# Editing a minibinder against RNA 2',3'-cyclic phosphodiesterase

The target was RNA 2',3'-cyclic phosphodiesterase from Alphaproteobacteria.

Target sequence: MHRLFVALRPPKAIRGRLLGAMGGVPGARWQDDAQLHLTLRYIGEVEPHAAEDVALVLGSVRHAPVELRLDGCGVFDDSRGRPNAIWAGVSPREPLAALHRKVDAAIVRAGLEPERRAYLPHITLARMSGSAAPVDRWLAEHAALASEPFAIDAMVLYESRLGHGGASYEPVARYPLTGS

Starting binder: MATAEEYLEKARRLLARRGIDEPAEPDPDRPNAFTVHLRLPGRPDLVLEIEFLGDQIALRYGPAAR

Modelled complex:
């Protein structure tokens, strides 16, 4: 079984900015440099044959490079209001939503189920247990998180593996974004 | 499937739980999204965006001047 997802890798300068914002929330497990990514489409556990099919169909996706900037920060709460992740926001959303839909359509053509969840582009900075300290101070302090525009010109198929320090992400394939 | 009124009530309960007195303002185009203008003593105002995404709730903070 392979645990897969498709993502964009932020440039080094952007990752440095994100690493610099980390800390100050007891109980949060902060991501490291290698873990920083902007998910386009989670796939999950698949058999090796399905993994090969996914890798193949992703080569058919056509999209221009995406131009983004960091834009604020946020938290995900579960339906009971308990925070479980801290993230950096990005804008504009529309090109990412379009690319997400193309990637999802390709994955469906490989025989997998369509994405059921609404897509909200974000870069996870930390994961949290259900009794983590309040995050509101951190969120208010970093609400102005921003960057100059940056371009991402490839998407990456990652395999996720459980490691001794948390998840590790191995690039399986890289797909240039060269223009429509 | 929640209606716009049901989402607004969820937003109000979320704000109350966080001790936020400012009202949730519905997004004109999305029934599942709300904006809150936060006034912070001695600091610039912030905008909190709330978006209900099924089994998740996204809360996004940004500067009010944008």

All structures and binding effects here came from computation, not experiment.

## D55E and I57L

Binder loop residue D55 formed a salt bridge with target R117, while I57, in the third strand, shared a backbone hydrogen bond with target D77. With both edited, computed binding fell sharply.

E55 lost the bridge and only grazed target D77, D78 and S79. L57 kept the backbone bond and leaned on D77, which lost its contact with binder L59. The missing bridge or leucine's weaker strand preference could have been responsible.

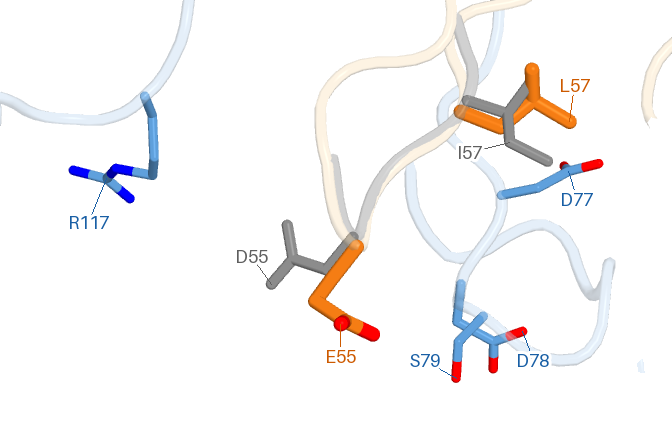
D55E and I57L near target D77, D78, S79 and R117, with old side chains gray, new ones orange and target residues blue. Throughout, dashed lines are the polar contacts of just the one model drawn; the text goes by what most predictions agree on, which may be fewer bonds.

## I57K

This candidate put lysine in place of binder I57, the backbone partner of target D77. It ranked worse than the parent sequence.

K57 kept that bond and added another to the backbone of target D78, so the contacts did not explain the decline. Losing isoleucine's beta-branched shape, which suits strands, may have mattered.

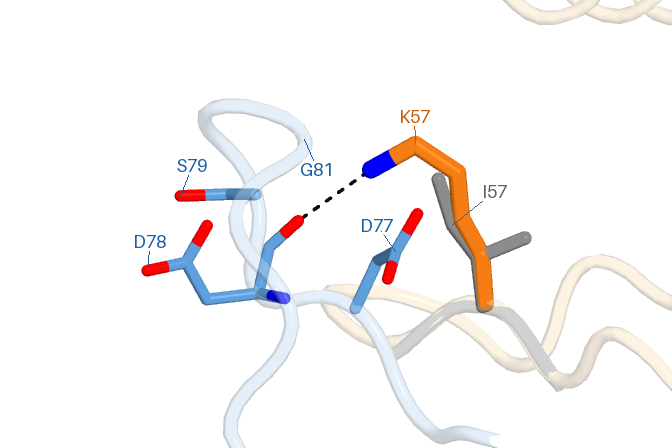
I57K beside target D77, D78, S79 and G81.

## R60H

In the binder's third strand, R60 formed a salt bridge with target D71, hydrogen-bonded to its backbone, rested against W87 and lay near the positive R93. With histidine there, the modelled interface improved, and R60H entered the parent sequence.

H60 kept the hydrogen bond and the W87 contact. Histidine is mostly neutral, so relief from repulsion by R93 probably outweighed the lost bridge.

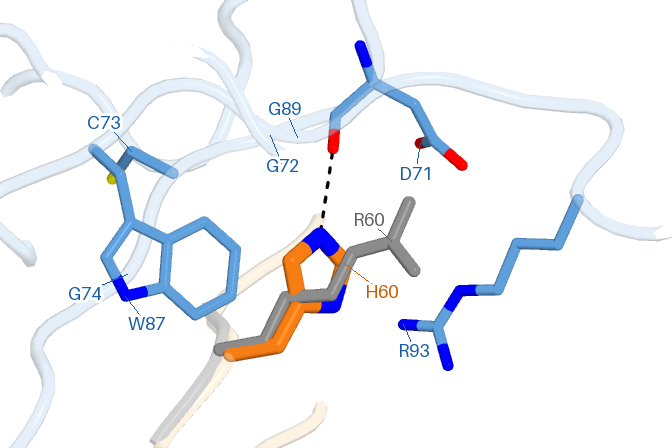
R60H among target D71, C73, W87 and R93.

## I57T

Threonine replaced binder I57, whose backbone paired with target D77. Computed binding held about level, and the edit was not kept.

The backbone bond persisted, and binder H60 gained contact with target C73. Threonine is polar but beta-branched, suggesting that shape mattered more here than hydrophobicity.

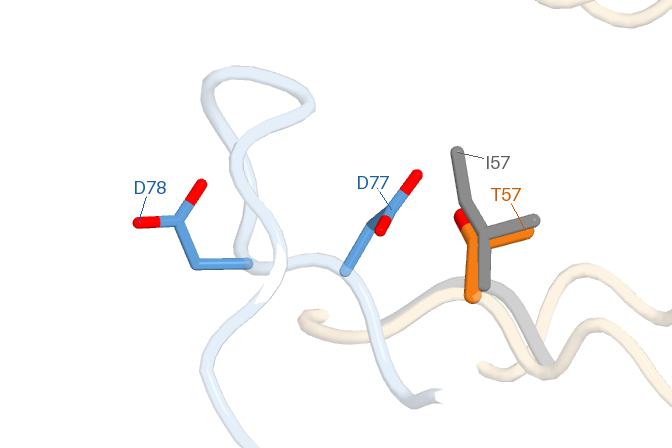
I57T next to target D77 and D78.

## I57M and R66F

Binder I57, paired with target D77, was edited alongside the terminal R66, which formed a salt bridge with target D71. The modelled interface deteriorated.

M57 kept the backbone bond and lay against D77, while F66 found no lasting contact. Lost branching at 57 or a hydrophobic ring left without a partner could have hurt, but the two effects could not be separated.

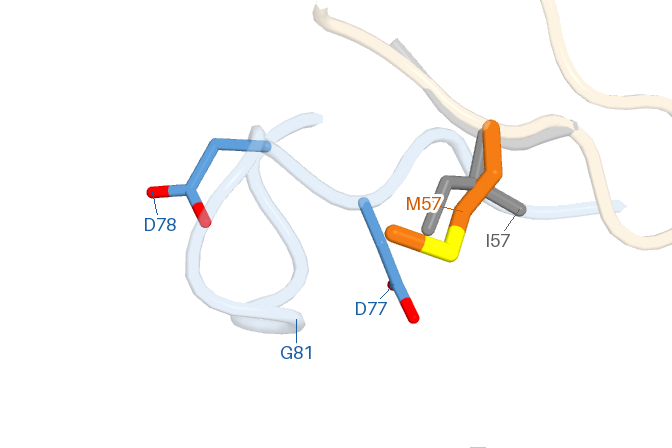
I57M with target D77, D78 and G81.

## R18H and Q56R

R18, in the binder's first helix, formed salt bridges with target D77 and D136, and binder loop residue Q56 touched target F76. The candidate carrying both edits ranked better and became the parent sequence.

H18 hydrogen-bonded to both aspartates and nestled against D136. R56 retained F76, bonded to the backbone of target A118 and lay along R117 despite their like charges. Binder H60 gained contact with target C73 and a hydrogen bond to R93, while binder D55 lost a backbone bond to target S79. Arginine's reach at 56 may have helped, though neither edit was tested alone.

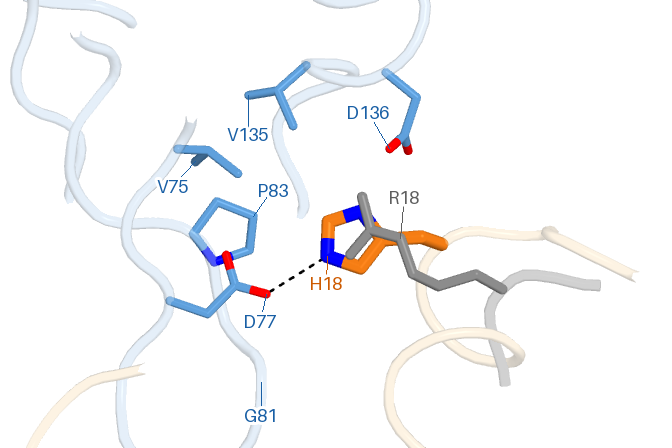
R18H near target V75, D77, P83 and D136.

## I57T and G62T

Two residues in the binder's third strand became threonine: I57, paired with target D77, and G62, which only brushed target A143. The ranking hardly moved, and neither edit was retained.

T57 preserved the backbone bond, T62 met target D71, and binder P63 reached A143. Meanwhile, binder R17 let go of target R80 and G81, and binder H18 stopped packing against target D136. These shifts may have cancelled out or simply mattered little.

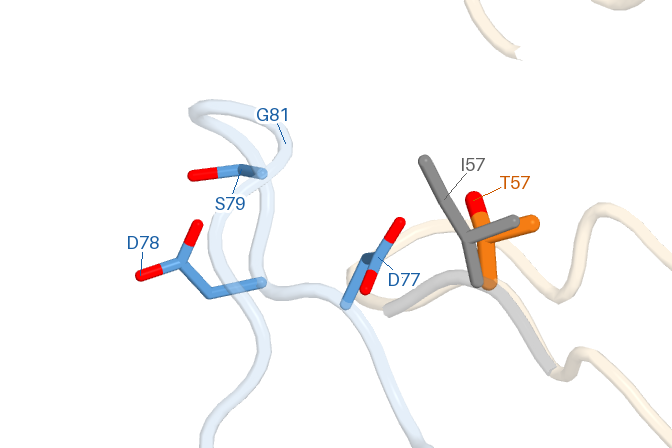
I57T alongside target D77, D78, S79 and G81.

## L46R and A58M

L46, in the binder's second strand, covered target A140 and A143, while A58, in the third, sat against target F76. Computed binding went down when both were replaced.

R46 kept only A143, whereas M58 spread across target F76, W87 and L120. Binder I57 gained packing with target D77, and binder H60 lost target C73. A charge on the alanine patch or crowding at 58 might explain the result.

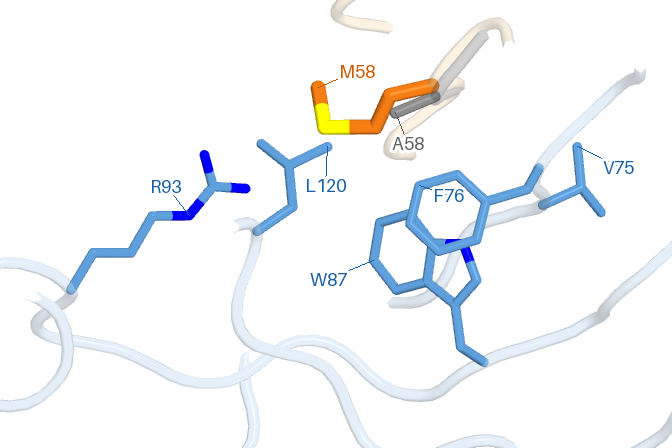
A58M among target F76, W87 and L120.

## R17P

Binder helix residue R17 hydrogen-bonded to the backbone of target R80 and touched G81. The proline candidate ranked worse.

P17 had no stable target contact. Those same contacts had vanished with I57T and G62T at no net cost, so proline's tendency to disrupt helices seemed the likelier cause.

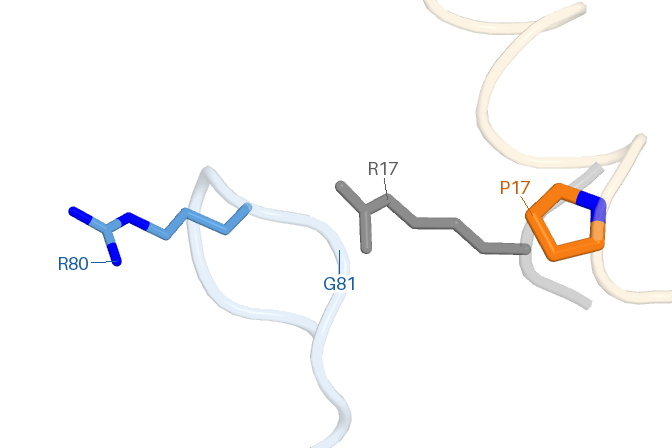
R17P opposite target R80 and G81.

## M1R and H18R

Binder M1 had no persistent target contact, while H18 hydrogen-bonded to target D77 and D136. Arginine at both positions left computed binding essentially unchanged, so the parent sequence stayed.

R1 remained unengaged, and R18 restored the original salt bridges. Binder R17 lost target R80 and G81, and binder H60 lost target C73. Either residue apparently served at 18, hinting that Q56R had driven the earlier gain.

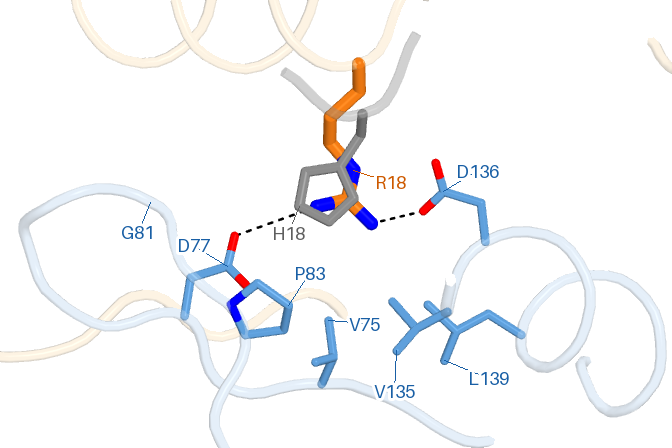
H18R near target V75, D77, D136 and L139.

## R43L and E51Q

Binder loop residue R43 skimmed target A140 and E141, and E51, in the second strand, by now only grazed target R93 and L120. This candidate ranked about level and was set aside.

L43 settled against A140, while Q51 stayed marginal. Binder R56 lost its packing with target R117, and binder H60 its bond to R93. The new hydrophobic contact may have offset those losses, or all were minor.

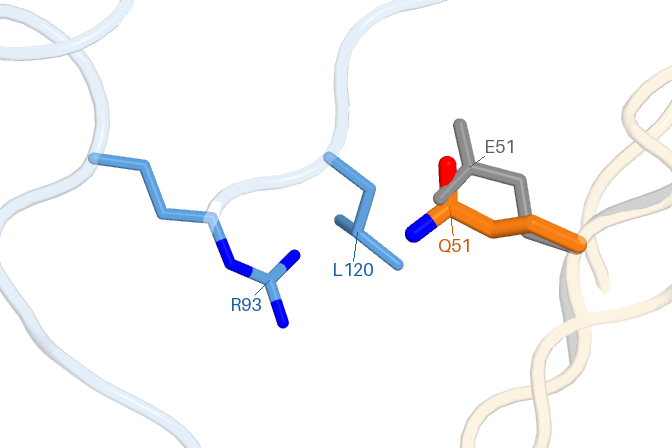
E51Q beside target R93 and L120.

## G62T

Binder G62, in faint contact with target A143, was next edited alone. The modelled interface neither improved nor deteriorated appreciably, and glycine remained.

Again T62 met target D71 and binder P63 met A143. Extra contact at this end of the strand seemed to add little.

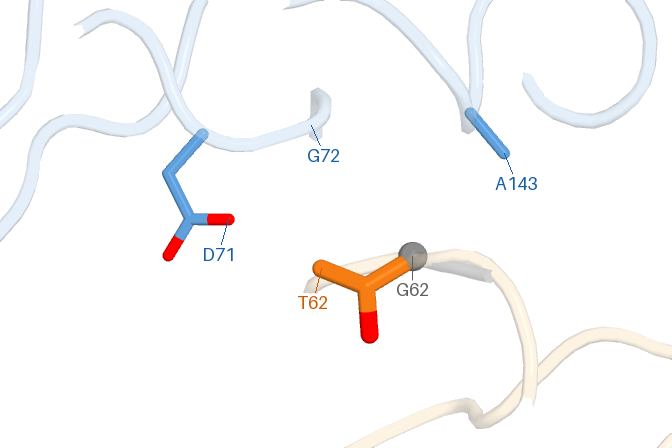
G62T with target D71, G72 and A143.

## L53Y

Binder loop residue L53 rested against target L120. Swapping in tyrosine sent computed binding down.

Y53 kept L120 and added target A118, while binder I57 gained packing with target D77. These contacts offered no clear explanation, though the larger, more polar ring may have fitted less comfortably.

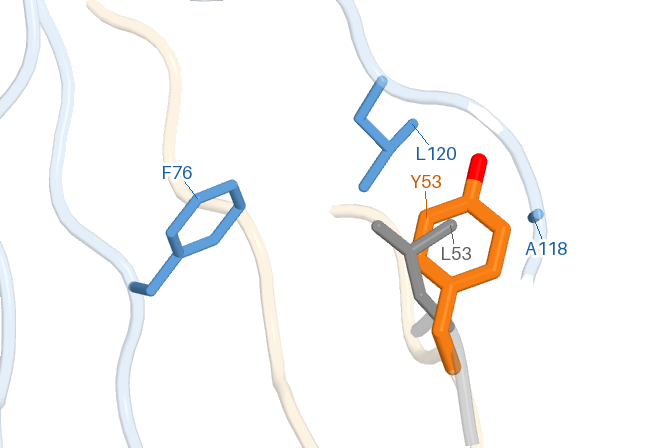
L53Y near target F76, A118 and L120.

## L59I and R66K

Binder strand residue L59 shared a backbone bond with target V75 and touched both V75 and D77, while binder R66 bridged to target D71. The edits made little difference to the ranking and were dropped.

I59 held V75 but lost D77, and K66 made no lasting contact. Binder H60 also lost target C73 and R93. The terminal salt bridge therefore looked dispensable, unless isoleucine's strand preference compensated.

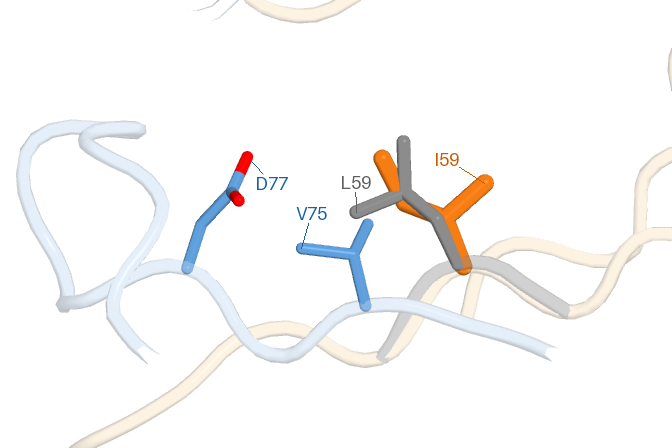
L59I beside target V75 and D77.

## A16E

Binder helix residue A16 had no regular contact with the target. With glutamate there, computed binding stayed about the same, and the edit was not adopted.

E16 also found no partner, probably because the position lay outside the interface.

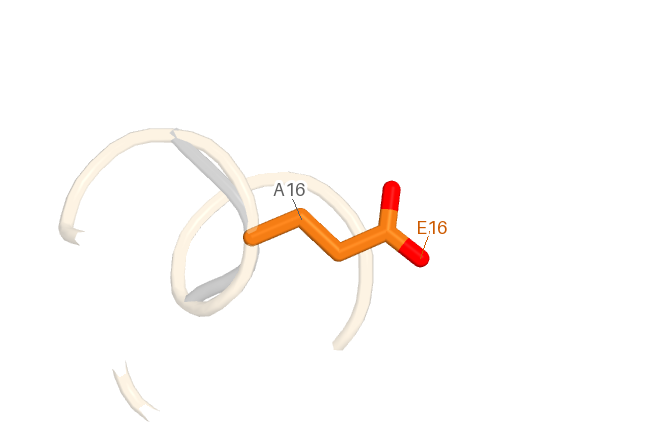
A16E, with no target residue near enough to draw.

## What the predictions favored

The best design carried R18H, Q56R and R60H. It ranked far better than the start, with a confidently predicted interface.

Final binder: MATAEEYLEKARRLLARHGIDEPAEPDPDRPNAFTVHLRLPGRPDLVLEIEFLGDRIALHYGPAAR

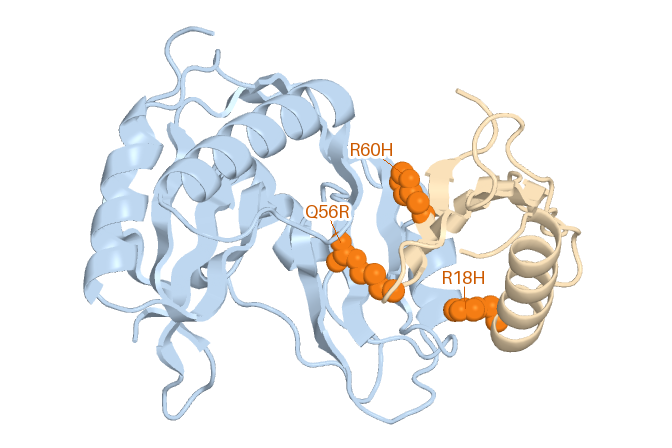
The final complex, with the target pale blue, the binder pale orange and the R18H, Q56R and R60H side chains as orange spheres.

The predictions favored a binder strand paired with the target's own, with the backbones of I57, L59 and Y61 bonded to target D77, V75 and C73. Position 57 did best with a beta-branched residue, and 60 with a mostly neutral histidine near target W87 and R93.

Hydrophobic contacts surrounded that strand: binder L46 against target A140 and A143, L53 against L120, A58 against F76, and Y61 against L139 and A143. Among the polar contacts, binder D55 bridged to target R117, the long R56 reached the backbone of target A118, and histidine or arginine at 18 engaged target D77 and D136.

The predictions disfavored proline at binder position 17, lysine at 57 and tyrosine at 53. D55E with I57L, I57M with R66F, and L46R with A58M also lowered computed binding, though each was tested only as a pair. Added contact alone was a poor guide to a better ranking.